Q: What are the two sequences?

A: The target is an A-factor biosynthesis hotdog domain-containing protein from Pantoea: MYRKPGEMLLMNKPDTPVVPATGRADFSRSSLPAHLHYLLTPRPGFSAGQHFVPEYPYMLDAALSVTARRGAVSLAPYHADSDKCALVIERQTLVKFDLPPLHDLVLSYIGLNTYFSEVRFYNRAGRIVAFRRLNASKKRHEVFCFAGMKPVSLVIETSQHSSILLDEMVWNQTVGTGAR

The starting minibinder is: MKLTKEEAKELVEAVREGKREYKEAAEILKAVLKAADPDAIYEEDEDGNFLIILGSDDDEDALDAAEAYYELYKA

Here is the predicted structure of the unmutated complex.
């Protein structure tokens, strides 16, 4: 039995200024802040760029920050001269994302190697409020819907036998009260 | 069904020690979670990946059950 959402998405007619309901991080060169373009400089012998400095929160999108807590994280173009990149999450890596206020999230990724990784969501008190195993596969979309509570962060953790190419994160953002 | 946090930890440790079957412990923790948070989602996809999402984050029994389930699946 596939999941059932804990909450239906509802659009209320706003009496307040409308804030964009959809956010997106696609790791493209064009959306990367200029002061971070050095991350795209390839490492010698690789198409992937520089490793993120450990424990440094990179603001890749105004509403989303990415921190390599352990292991190696970098950006890599899908092909030479591509604007589109993926976030490369190497083996034995723990990467944290600090999240905007959201009520749903879609992760699009390619799982590499023969074993699985995992994603965990945390509330403000640092307690696990959701988790999922991520399988090795050619391409996956994983959907998370949060009924009435708002995670503040997620981590992705790879094993010795898995790595992830994170293609895109798309979310519907909640601002203030009951907009969604 | 209801377990204390200590009982849930003991259940997970029993599986790690080979004294209980994983499937038995998983069903117990699912029942505990469901009792504490009826709106929680848990499911398995076609590749065997499973998912837990709590319905709220203010029920300590549900939080403890989800954490115990997480520890079980890592065992």
């Amino acid at each position: 039995m596939y999941r059932k959402p804990g909450e239906m998405l509802l659009m209320n007619k706003p009496d307040t200024p409308v804030v964009p309901a959809t956010g997106r991080a696609d790791f493209s060169r064009s959306s990367l802040p200029a002061h971070l373009h050095y991350l795209l400089t390839p490492r010698p012998g690789f198409s992937a760029g520089q490793h993120f400095v450990p424990e440094y929160p990179y603001m890749l999108d105004a509403a989303l920050s990415v921190t390599a807590r352990r292991g190696a994280v970098s950006l890599a173009p899908y092909h030479a001269d591509s604007d589109k990149c993926a976030l490369v999450i190497e083996r034995q890596t723990l990467v944290k994302f600090d999240l905007p206020p959201l009520h749903d999230l879609v992760l699009s990724y390619i799982g590499l190697n023969t074993y699985f990784s995992e994603v965990r969501f945390y509330n403000r008190a640092g307690r696990i409020v959701a988790f999922r195993r991520l399988n090795a596969s050619k391409k996956r979309h994983e959907v998370f819907c949060f009924a009435g509570m708002k995670p503040v962060s997620l981590v992705i953790e790879t094993s010795q036998h898995s790595s992830i190419l994170l293609d895109e994160m798309v979310w519907n953002q909640t601002v203030g009260t009951g907009a969604r | 069904m209801k377990l204390t946090k200590e009982e849930a930890k003991e259940l997970v440790e029993a599986v790690r020690e080979g004294k209980r079957e994983y499937k038995e412990a998983a069903e117990i923790l699912k029942a505990v979670l469901k009792a504490a948070d009826p709106d929680a989602i848990y499911e398995e996809d076609e590749d065997g990946n499973f998912l837990i999402i709590l319905g709220s984050d203010d029920d300590e029994d549900a939080l403890d059950a989800a954490e115990a389930y997480y520890e079980l699946y890592k065992a």

All structures and binding outcomes here are computed, not measured.

Q: Where does the binder sit?

A: Its second strand pairs with the target's backbone at Val129, Phe131 and Arg133, while its third helix faces the target's Glu118, Arg120, Arg127 and Phe131. Each mutant is compared with the baseline, the best design so far.

Q: Binder Glu43, in the first strand, has no steady contact, and helix residue Glu67 salt-bridges target Arg127. What is the verdict on p.Glu43Thr/p.Glu67Lys?

A: Strongly unfavourable; predicted binding drops sharply. No reliable pose emerges. Lysine may repel Arg127, though the two mutations cannot be separated.

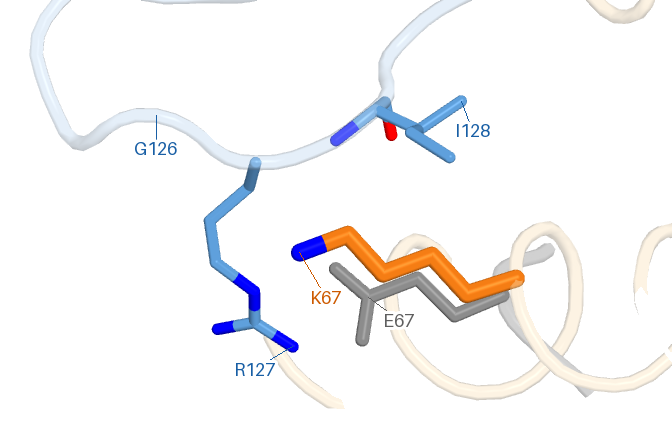
The p.Glu67Lys mutation, overlaid on the earlier pose near Arg127 and Ile128, with the old side chain gray, the new orange and target residues blue. Throughout, dashed lines are the polar contacts of just the one model drawn; the text counts only contacts that most of the models share.

Q: Binder Leu51, in the second strand, rests against target Arg132 and Phe144. Is p.Leu51Ile beneficial?

A: No, it is predicted to be detrimental. Isoleucine keeps Arg132 but loses Phe144, perhaps because branching near the backbone fits poorly here.

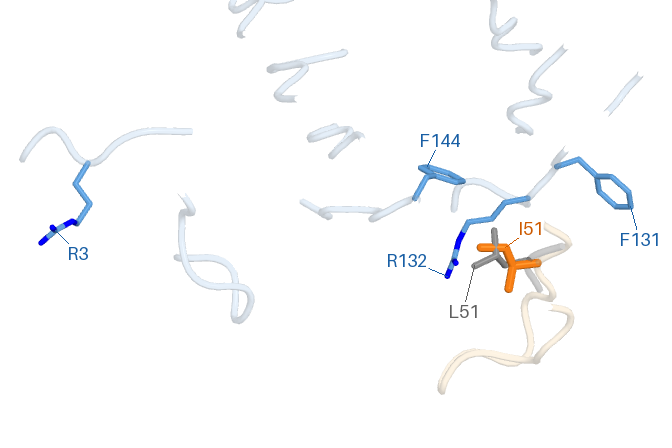
The p.Leu51Ile mutation beside target Arg132 and Phe144.

Q: Binder helix residue Ala66 only grazes target Phe131. Changing it alongside Leu51, does binding rise after p.Leu51Gln/p.Ala66Met?

A: Yes, predicted binding rises, and this becomes the baseline. Gln51 also keeps Arg132 without Phe144, while Met66 reaches target Ile128, Val129 and Phe131. Filling that hydrophobic patch plausibly helps, but neither mutation is tested alone.

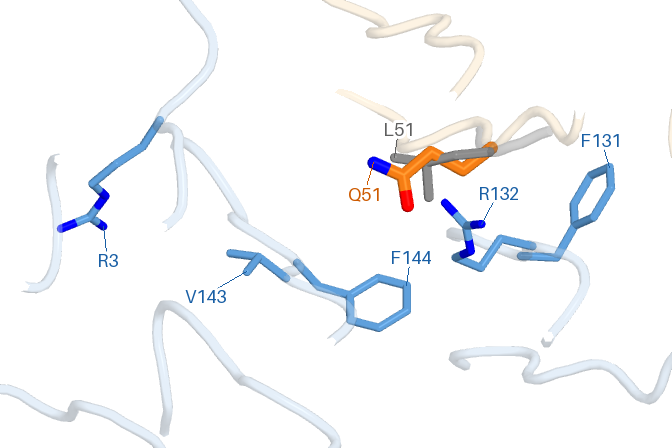
The p.Leu51Gln mutation near target Arg132, Val143 and Phe144.

Q: Binder Ile52 pairs with and lies against target Phe131. Binder Tyr70 hydrogen-bonds to target Glu118 and Arg120 and covers Ile128 and Phe131. Is p.Ile52Phe/p.Tyr70Gln stronger, weaker or unchanged?

A: A weaker binder, by prediction. Phe52 keeps the backbone bond without the packing, and Gln70 loses the hydrogen bond to Arg120. Either loss could matter.

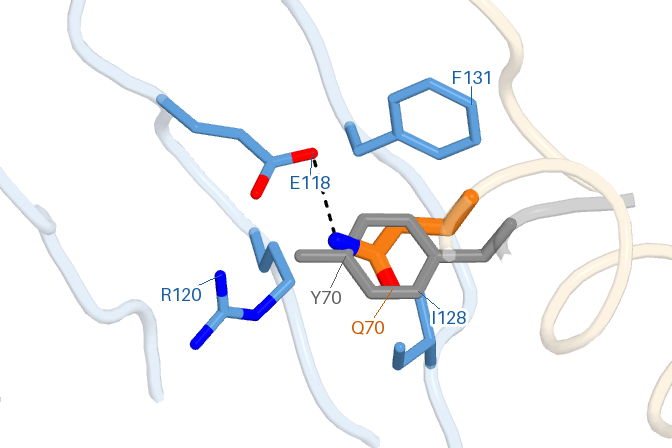
The p.Tyr70Gln mutation among target Glu118, Arg120, Ile128 and Phe131.

Q: Binder helix residue Leu63 leans on target Arg127. How would you judge p.Leu63Glu?

A: Unfavourable; modelled binding goes down. Glu63 salt-bridges Arg127 and hydrogen-bonds to target Asn123, but binder Glu60 loses its own bridge and Asp57 its backbone bond to Asn123. Another acid may simply compete for an arginine already well supplied.

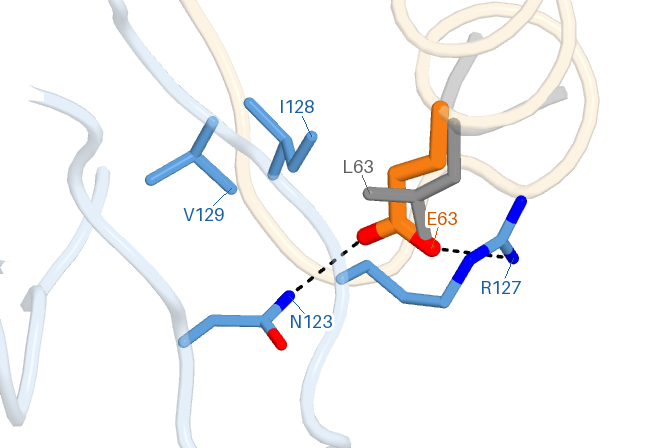
The p.Leu63Glu mutation near target Asn123 and Arg127.

Q: Binder Glu67 bridges to target Arg127, and Lys74, just past the helix, to target Glu118. Does p.Glu67Ile/p.Lys74Leu help?

A: No, it is predicted to be highly detrimental, with no dependable pose. Neither hydrophobic replacement can form a salt bridge, a likely cause.

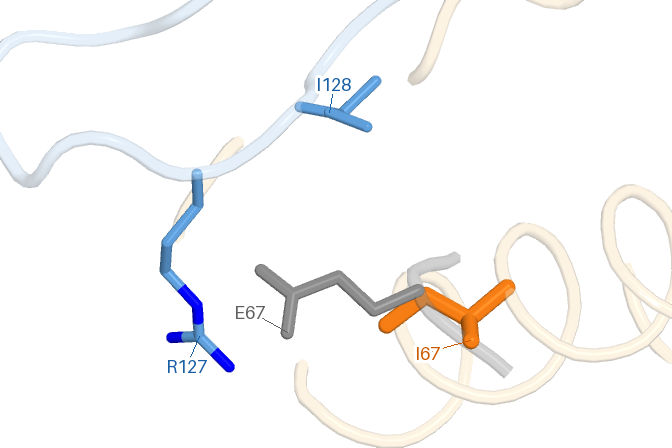
The p.Glu67Ile mutation beside target Arg127 and Ile128.

Q: Returning to binder Ile52, against target Phe131, and Tyr70, bonded to Glu118 and Arg120, does binding rise with p.Ile52Leu/p.Tyr70Trp?

A: No, predicted binding stays about flat, so the baseline stands. Leu52 preserves its contacts. Trp70 retains the packing without the hydrogen bonds, and binder Gly55 gains a backbone bond to target Gly148. A large ring may supply much of what position 70 needs.

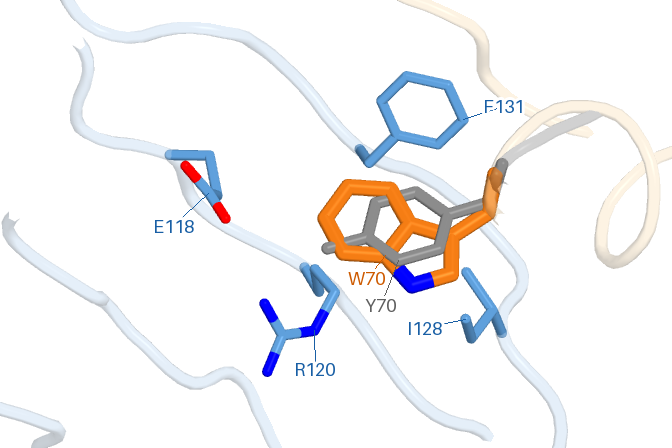
The p.Tyr70Trp mutation among target Glu118, Arg120, Ile128 and Phe131.

Q: Binder loop residue Asp57 touches target Met149 and makes a backbone bond to Asn123. With Tyr70 changed too, how would you sort p.Asp57Pro/p.Tyr70Arg?

A: A much weaker predicted binder. Pro57 keeps those contacts and adds target Val129. Arg70 salt-bridges target Glu118 but sits close to Arg120, so repulsion may contribute, as may a stiffened loop.

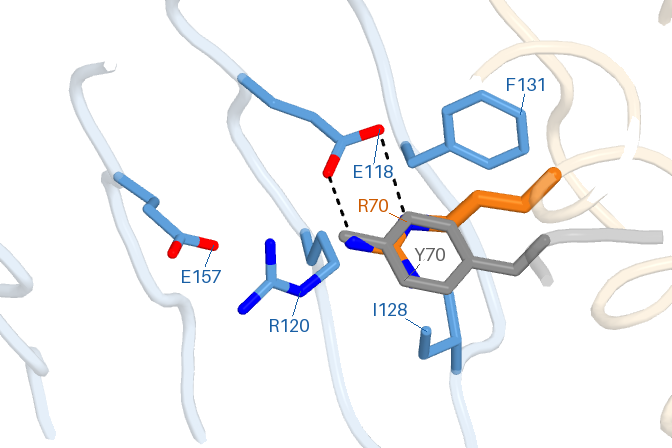
The p.Tyr70Arg mutation near target Glu118, Arg120 and Glu157.

Q: Binder Ile41, in the first strand, has no lasting target contact. What verdict does p.Ile41Thr get?

A: Favourable; predicted binding goes up, and the mutation is carried forward. Thr41 has no lasting contact either, so the interface does not explain the gain.

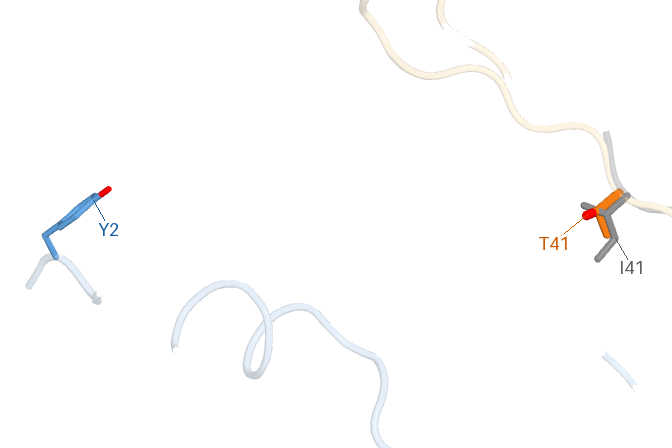
The p.Ile41Thr mutation with target Tyr2.

Q: Back at binder Leu63, against target Arg127, is p.Leu63Gly beneficial?

A: No, the prediction is detrimental. Glycine scarcely reaches Arg127 and may loosen the helix. Together with the glutamate result, this suggests a preference for nonpolar bulk against the arginine's long side chain.

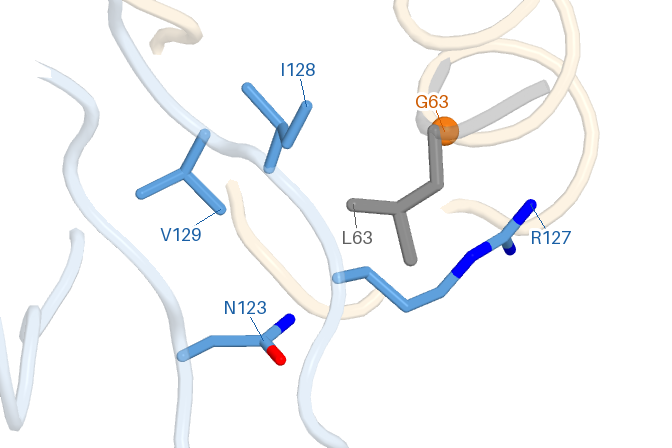
The p.Leu63Gly mutation near target Arg127 and Val129.

Q: Binder helix residue Asp64 also salt-bridges target Arg127. Does p.Asp64Tyr raise binding?

A: No, computed binding stays roughly level, and Asp64 is retained. Tyrosine only brushes Arg127. The bridge seems dispensable, perhaps because binder Glu60 and Glu67 still engage that arginine.

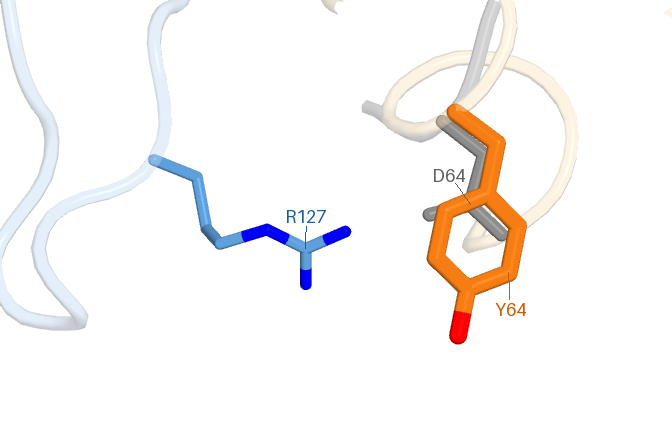
The p.Asp64Tyr mutation by target Arg127, with the old binder overlaid on the new pose.

Q: In the binder helix, Glu60 bridges to target Arg127, while Tyr73 contacts Phe131 and hydrogen-bonds to Arg133. Which bin takes p.Glu60Asp/p.Tyr73Asn?

A: Stronger predicted binder, and the new baseline. Asp60 keeps the bridge, and Asn73 gives up the ring packing for a backbone hydrogen bond to Arg133. Binder Asp57 also rearranges against target Asn123. Shorter side chains may fit better, but the credit cannot be divided.

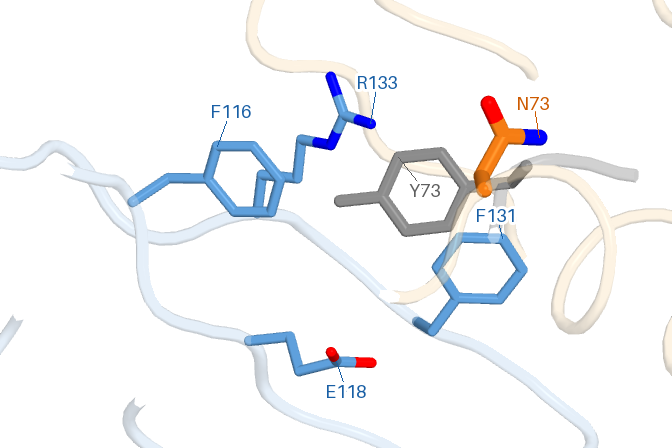
The p.Tyr73Asn mutation near target Phe131 and Arg133.

Q: Binder Leu54, just after the second strand, packs and pairs backbones with target Val129, and Asp64 bridges to Arg127. What is your verdict on p.Leu54Gly/p.Asp64Asn?

A: Very unfavourable; predicted binding falls steeply. Asn64 still hydrogen-bonds to Arg127, but Gly54 loses its hold, the pose shifts, and binder Ile52 unpairs from target Phe131. Since position 64 tolerates tyrosine, the glycine is the likelier cause.

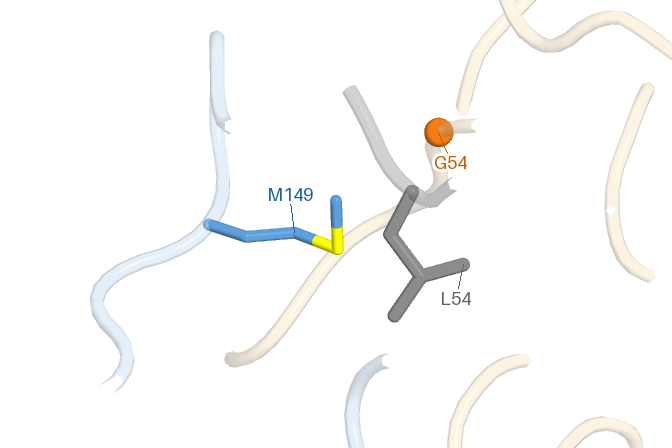
The p.Leu54Gly mutation with target Met149, the old binder overlaid on the new pose.

Q: Binder Asp57 hydrogen-bonds to target Asn123 and touches Met149, and Asn73 bonds to Arg133. Is p.Asp57Gln/p.Asn73Gln an advantage?

A: No, it is modelled as severely detrimental. Gln57 keeps only Met149, and Gln73 merely skims Phe131 and Arg133. The longer side chains may disturb the geometry behind both hydrogen bonds.

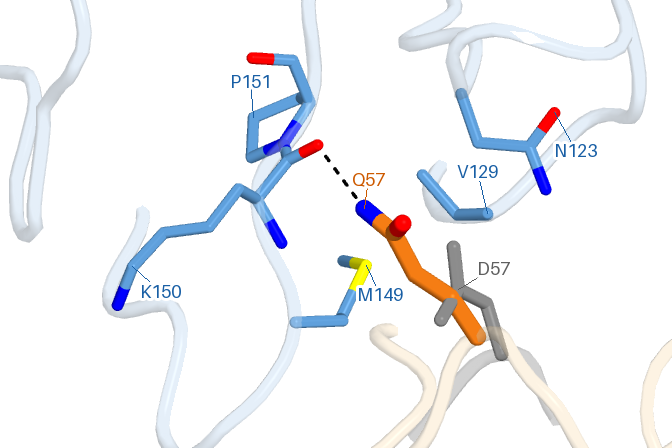
The p.Asp57Gln mutation near target Asn123 and Met149.

Q: Binder Asp45, in the first strand, salt-bridges target Arg132 and Arg140. With Asn73 also replaced, does binding rise after p.Asp45Asn/p.Asn73Leu?

A: No, predicted binding falls a long way. Asn45 loses both bridges, and Leu73 rests on target Phe131 without bonding to Arg133. Asparagine has much the same shape as aspartate, which points to charge, though Leu73 may share the blame.

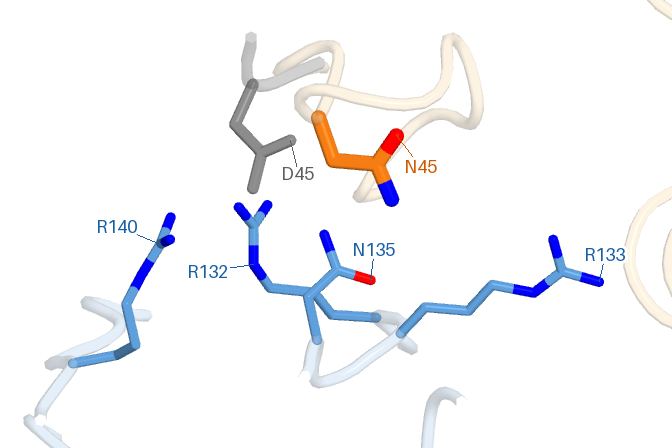
The p.Asp45Asn mutation near target Arg132 and Arg140.

Q: Binder loop residue Ser56 lightly touches target Gly148 and Met149, and Asn73 holds Arg133. How does p.Ser56Asn/p.Asn73Glu sort?

A: As a weaker predicted binder. Asn56 only grazes Met149. Glu73 lies against target Phe131 and, despite its charge, forms no bridge to Arg133. The lost backbone bond may again contribute.

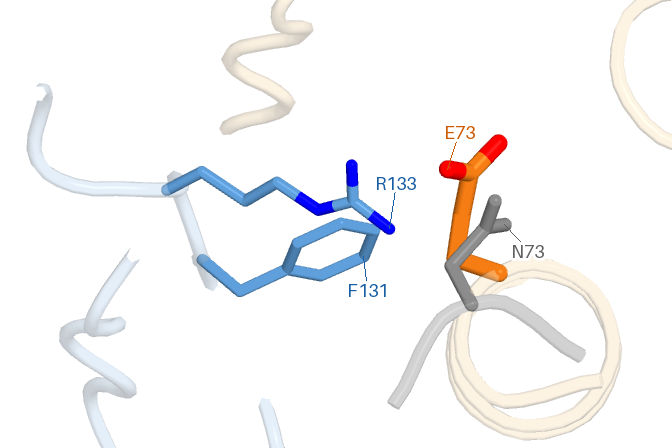
The p.Asn73Glu mutation beside target Phe131 and Arg133.

Q: Binder Phe50, in the second strand, lies against target Phe131 and Arg133 and pairs with the Arg133 backbone. What is the verdict on p.Phe50Arg?

A: Strongly unfavourable; expected binding drops sharply. Arg50 loses both the packing and the backbone bond. The ring probably anchors this end of the strand, and a positive charge is ill suited beside target Arg132 and Arg133.

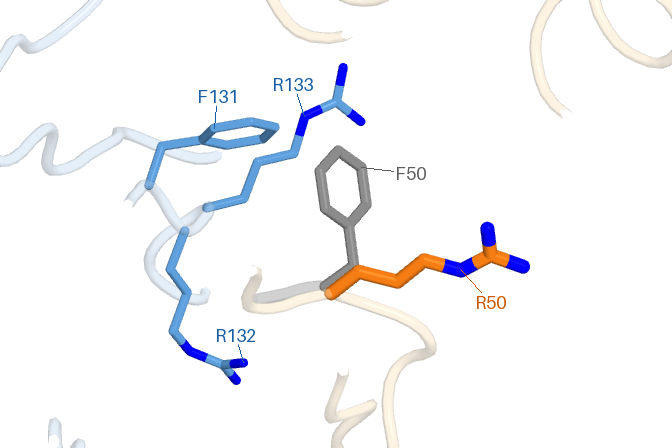
The p.Phe50Arg mutation beside target Phe131, Arg132 and Arg133.

Q: Which design is best overall?

A: The one carrying p.Ile41Thr/p.Leu51Gln/p.Glu60Asp/p.Ala66Met/p.Tyr73Asn, predicted to bind far better than the start, with a confidently modelled interface. In this complex, binder Gln51 does reach target Phe144 and hydrogen-bonds to the Val143 backbone.

Its sequence is: MKLTKEEAKELVEAVREGKREYKEAAEILKAVLKAADPDATYEEDEDGNFQIILGSDDDDDALDAMEAYYELNKA

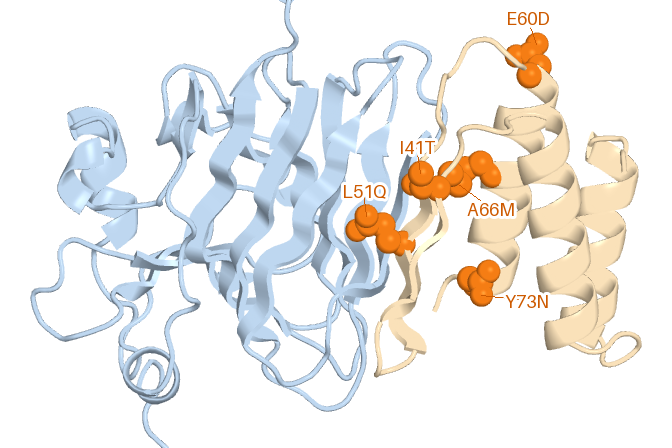
The whole final complex, with the target pale blue, the binder pale orange and side chains that differ from the start as orange spheres.

Q: What does this target want from a binder?

A: The predictions favour a strand paired with the target from Val129 to Arg133, supported by binder Phe50, Ile53 and Leu54, with isoleucine or leucine at 52. From the helix, they favour leucine at 63 against target Arg127, and methionine at 66 and a large aromatic at 70 over target Ile128 and Phe131.

Around that core, they favour acids at binder positions 45, 60 and 67 facing the target's arginines, and short polar residues at 57 and 73, while 64 is more forgiving. Much of this rests on paired mutations and is tentative.

They disfavour positive charges at 50, 67 or 70, glycine at 54 or 63, isoleucine at 51, and an extra acid at 63 crowding target Arg127.